Designing a nanobody against a bacterial YCII-related domain-containing protein

The starting design is a nanobody that sits against a helical stretch and the C-terminal tail of its target, a bacterial YCII-related domain-containing protein. All structures and effects on binding described here are computational predictions, not measurements.

Target sequence: MSDNYTWSYEDAQGAPMGELGMATVAFPTQADAEAWLSEEWGTLADAGVQAVTLRRGEEVVYGPMSLSPAD

Starting nanobody: EVQLVESGGGLVKPGGSLRLSCAASGFLDRIVLEFWFRQAPGKEREFVSAIDGRGSTMYADSVKGRFTISRDNAKNSLYLQMNSLRAEDTAVYYCVTPVENDSRRSGYWGQGTLVTVSS

Numbering is sequential along each chain, not by an antibody scheme. CDR1 and CDR2 mainly cover the target's Y62 to A70, CDR3 meets its S38 to D46, and the nanobody's framework residues F37 and F47 rest near target E34. All substitutions are in the nanobody.

Trial 1 pairs V32W with R105H. V32 lies against target W41, L67 and P69, while R105 covers target W41 and G42 and forms a salt bridge with D46. The pair is predicted to be harmful, and no reliable pose emerges. Tryptophan may be too bulky, or the short, mostly neutral histidine may forfeit the salt bridge.

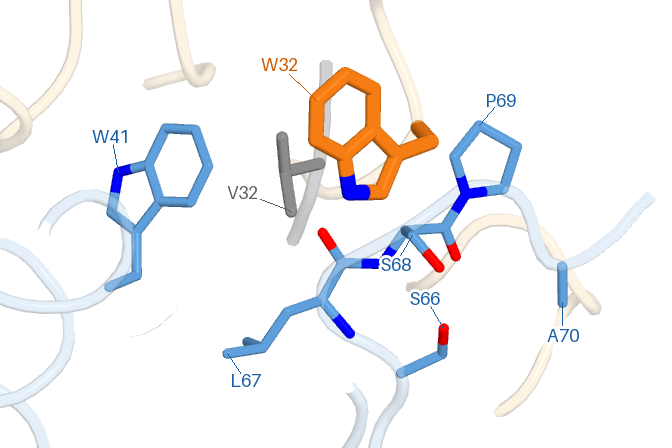
V32W near target W41, L67 and P69, with the old side chain gray, the new one orange and target residues blue. These views use one predicted model apiece and draw its polar contacts as dashes; only those that persist from model to model count as bonds in the text.

Trial 2 makes F35I and D52G. F35 touches target E34; D52 contacts target M65 and S66, hydrogen bonding to the latter's backbone. This is computed to be strongly unfavorable, leaving the nanobody's placement uncertain. Glycine cannot supply a side-chain hydrogen bond, though losing the aromatic ring could also matter.

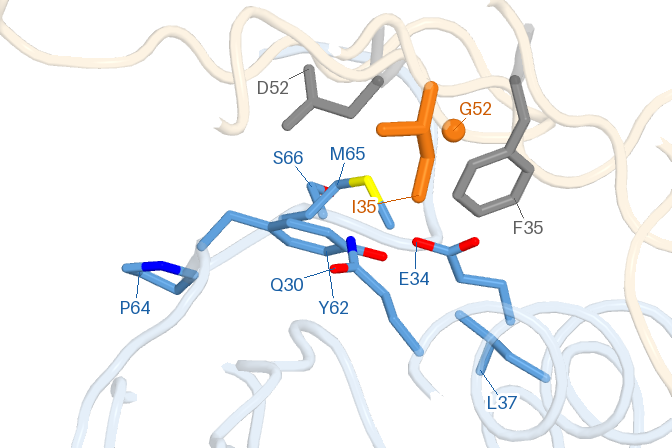
F35I and D52G with target E34, M65 and S66.

Trial 3 combines D102G, at a residue with no consistent target contact, and S106Y, where the backbone hydrogen bonds to target W41. The combination is predicted to be harmful. There is no dependable pose to explain why, although glycine might loosen CDR3.

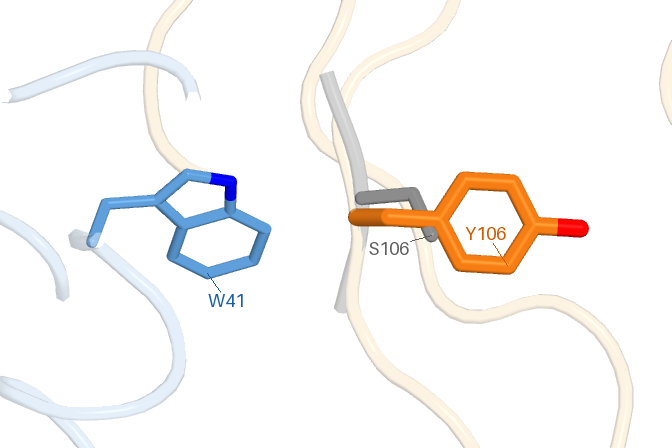
S106Y beside target W41.

Trial 4 introduces R105N, replacing the partner of target D46, and G107H, at a glycine that grazes target S38 and E39. The result is computed to be unfavorable, with the binding mode unresolved. Either lost charge or crowding near the helix could be responsible.

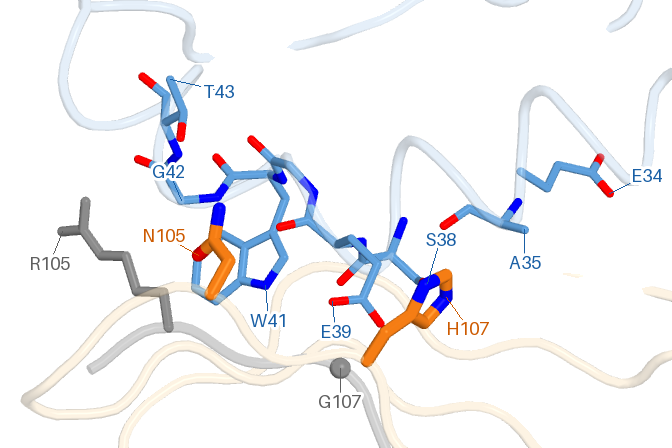
R105N and G107H overlaid on the earlier pose, near target S38, W41 and G42.

Trial 5 makes L28I and V99A. L28 has no persistent target contact, and V99 only brushes target W41. The pair is predicted to be very helpful and is carried forward. Neither residue gains contacts, but nanobody R45 now rests on target A31 and hydrogen bonds to its backbone, and R105 bonds to the backbone of target G42. Nanobody F35 leaves target E34. The benefit looks indirect, perhaps a resettling of the loops.

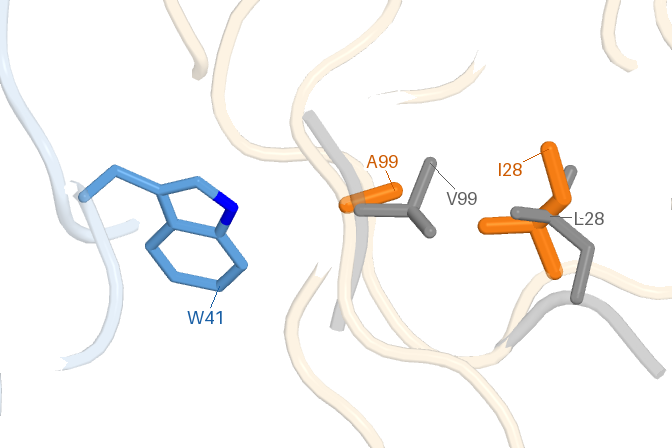
V99A and L28I with target W41.

Trial 6 brings together R54Y, E100W and R105H. R54 leans on target S66, E100 on target W41, and R105 spans target W41, G42 and D46. The set is computed to be strongly unfavorable and yields no trustworthy pose. The salt bridge is again a suspect, but so are the large new rings.

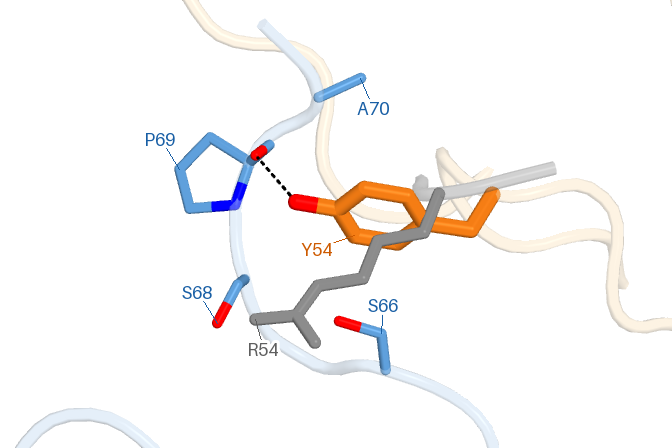
R54Y near target S66, S68 and P69.

Trial 7 alters CDR3 with P98G, S106Y and G107T. P98 sits against target S38 and W41, while the backbones of S106 and G107 hydrogen bond to target W41 and S38, respectively. These substitutions are computed to be favorable, and all are kept. T107 nestles against target S38 and hydrogen bonds to its backbone and to W41, which G98 and Y106 merely skim. Nanobody V32, L33 and R105 pick up target P69, L67 and A45, respectively, while R45 releases target A31 and E100 releases W41. Threonine's compact, polar side chain plausibly suits this spot, though its contribution is not isolated.

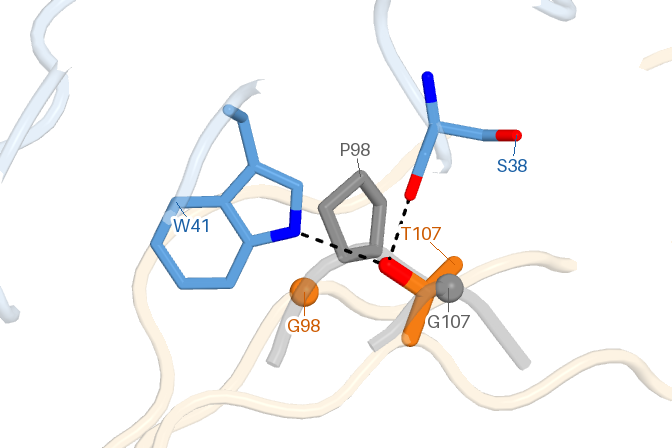
G107T and P98G with target S38 and W41.

Trial 8 makes D29S, at a residue without a steady partner, and R105K, where arginine contacts target W41, G42, A45 and D46. The pair is predicted to be harmless but no better, and is not kept. Lysine reproduces the packing and the salt bridge, suggesting that either long, positive side chain will serve.

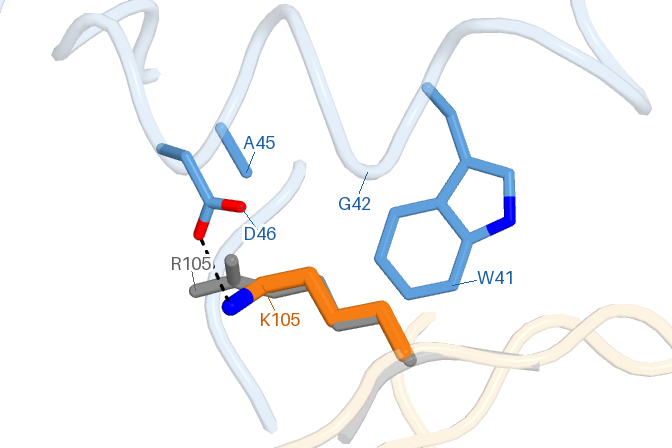
R105K with target W41, G42, A45 and D46.

Trial 9 pairs the same R105K with L33F, where leucine lies on target M65 and L67. This is predicted to be helpful and becomes the best design so far. F33 keeps those partners and also reaches target W41, while K105 preserves the salt bridge. Nanobody V32 adds target S68, and F35 adds target Y62. Since lysine brought no gain in trial 8, the likely cause is the phenyl ring linking hydrophobic surfaces on the helix and tail.

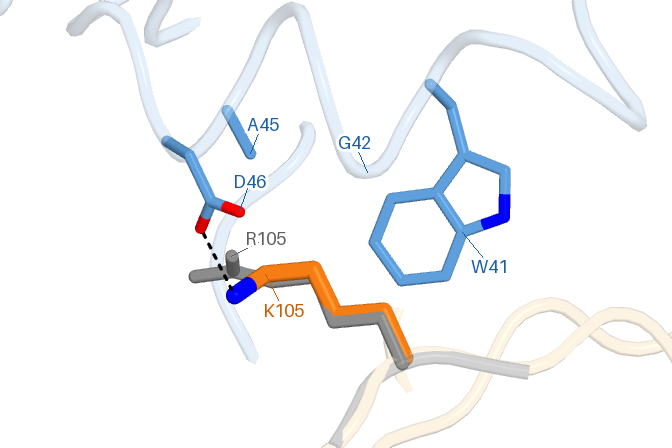
R105K beside target W41, A45 and D46.

Trial 10 introduces G98R and K105T. G98 lightly touches target W41, and K105 runs along the target helix to D46. Together they are predicted to be very harmful, and the complex is poorly defined. Threonine lacks lysine's reach and charge, and arginine may not fit where glycine was.

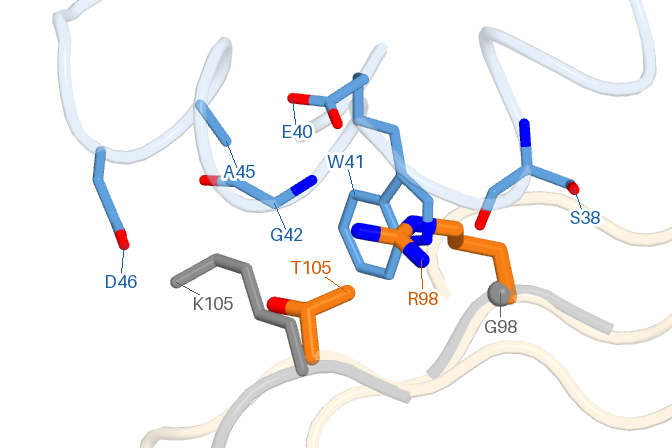
K105T and G98R overlaid on the earlier pose, near target S38, W41 and D46.

Trial 11 makes V32H and R54H. V32 contacts target W41 and L67 through P69, and R54 contacts target S66. The change is computed to be neutral and is not adopted. H32 retains most of the packing and hydrogen bonds to the backbone of target L67, H54 bonds to target S66, and nanobody D52 slips off target M65. The new bonds may simply offset the lost packing.

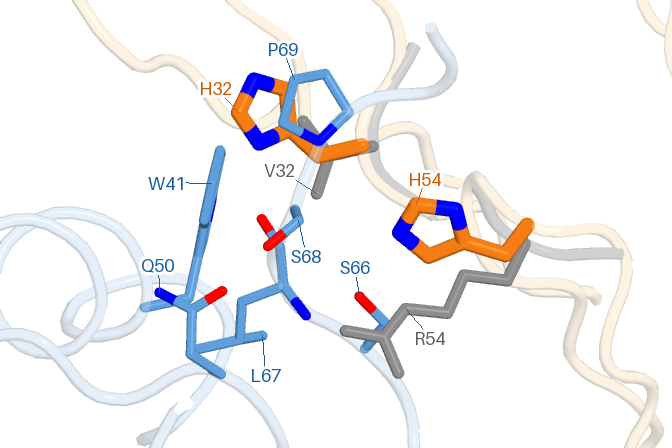
V32H and R54H with target W41, S66 and L67.

Trial 12 combines F33L and M58A. F33 touches target W41, M65 and L67, while M58 covers target Y62 and M65. This is computed to be unfavorable. L33 keeps the ring's partners and adds target L37, but A58 no longer reaches M65. Nanobody F35 trades target Y62 and M65 for L37 and S38, F37 gains target A35, and F47 loses target Y62. Thinner hydrophobic cover over Y62 and M65 probably explains the decline.

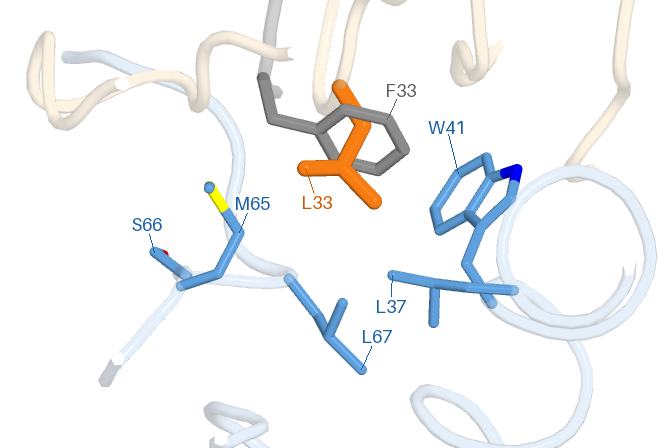
F33L among target L37, W41, M65 and L67.

Trial 13 makes V32A and F33M, at neighbors that both touch target W41 and the tail. They are predicted to be harmless, and the best design so far stands. A32 retains only target W41, M33 keeps the phenylalanine's partners, and nanobody F35 loses target Y62. Methionine seems able to fill the ring's role, and valine's tail contacts appear dispensable.

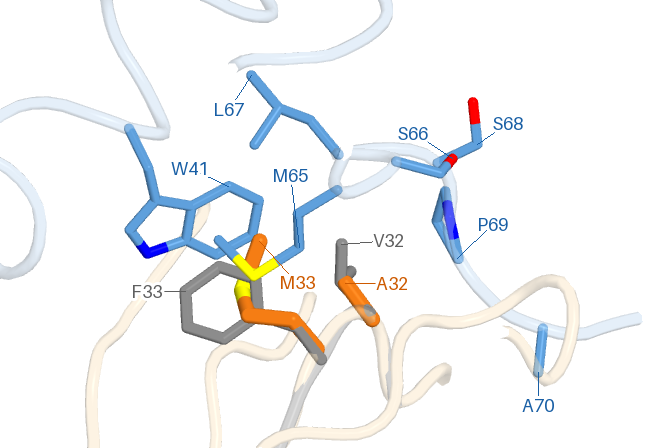
V32A and F33M with target W41, M65, L67 and P69.

Trial 14 introduces R54Y, G98Y and T107V. R54 rests on target S66, G98 grazes target W41, and T107 hydrogen bonds to target S38 and W41. The set is computed to be strongly unfavorable, with no convincing pose. Valine matches threonine's shape but lacks its hydroxyl, and either tyrosine could crowd the interface.

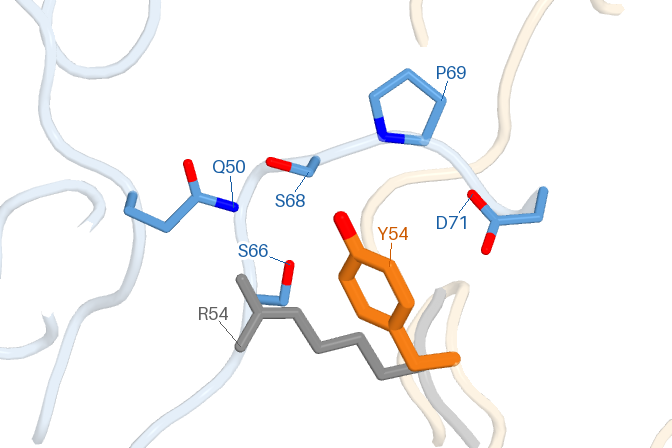
R54Y overlaid on the earlier pose, near target S66, S68 and P69.

Trial 15 pairs R54Q, at the contact with target S66, and Y106M, at a residue that scarcely meets target W41. The effect is predicted to be negligible, and neither is retained. Q54 hydrogen bonds to the backbone of target S68 and P69, while M106 stays peripheral. Both positions appear to allow some variety.

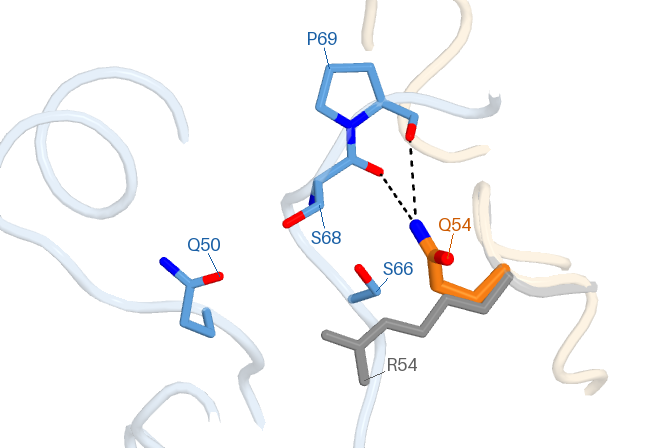
R54Q with target S66, S68 and P69.

Trial 16 makes D52L and G53Q. D52 touches target M65 and hydrogen bonds to the S66 backbone, while G53 skims target S68 through A70. The pair is predicted to be very harmful, and the nanobody cannot be placed reliably. Leucine, like glycine in trial 2, cannot make aspartate's hydrogen bond, and glutamine may also collide with the tail.

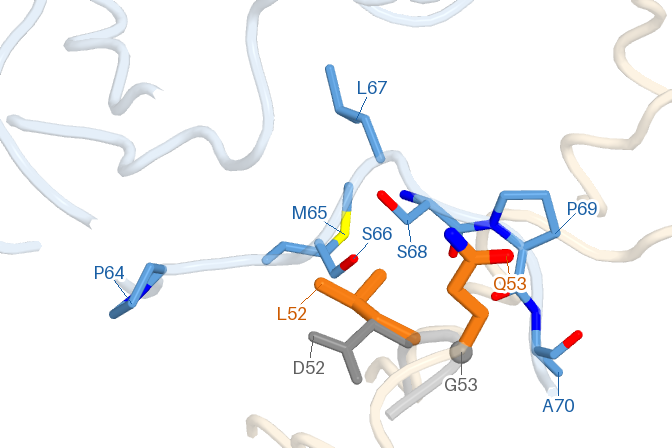
D52L and G53Q overlaid on the earlier pose, along target P64 to A70.

The overall best is the design from trial 9, carrying L28I, L33F, P98G, V99A, R105K, S106Y and G107T. Its interface is confidently modelled, and it is predicted to be far better than the start.

Final nanobody: EVQLVESGGGLVKPGGSLRLSCAASGFIDRIVFEFWFRQAPGKEREFVSAIDGRGSTMYADSVKGRFTISRDNAKNSLYLQMNSLRAEDTAVYYCVTGAENDSRKYTYWGQGTLVTVSS

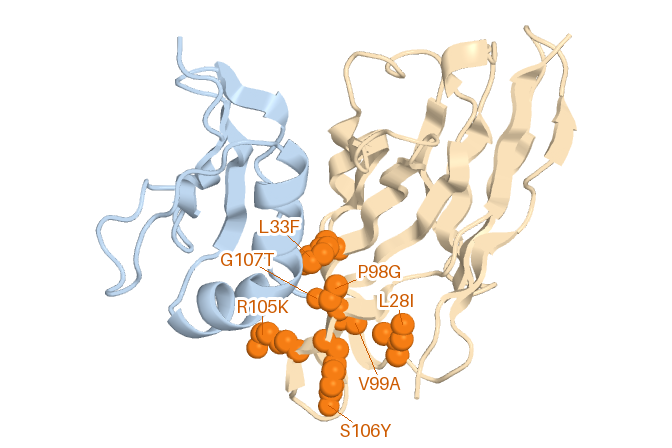
The final complex, with the target pale blue, the nanobody pale orange and side chains that differ from the start as orange spheres.

The predictions favor a binder that holds the target's W41 helix and its tail together. They prefer a large hydrophobic residue at nanobody position 33, phenylalanine or perhaps methionine, against target W41, M65 and L67, with the nanobody's F35, F47 and M58 covering the patch around target Y62. Around that core they favor a long, positive side chain at 105 for target D46, threonine at 107 for target S38 and W41, and aspartate at 52 for the backbone of target S66. Nanobody I28 and A99 are favored as a pair despite little direct contact, while positions 32, 54 and 106 allow some latitude.

The predictions argue against removing the charge at 105, removing side-chain hydrogen bonding at 52 or 107, shrinking 33 and 58 together, or adding bulk at 53 or 98. Each of these cautions is an inference, because every substitution was tried alongside others.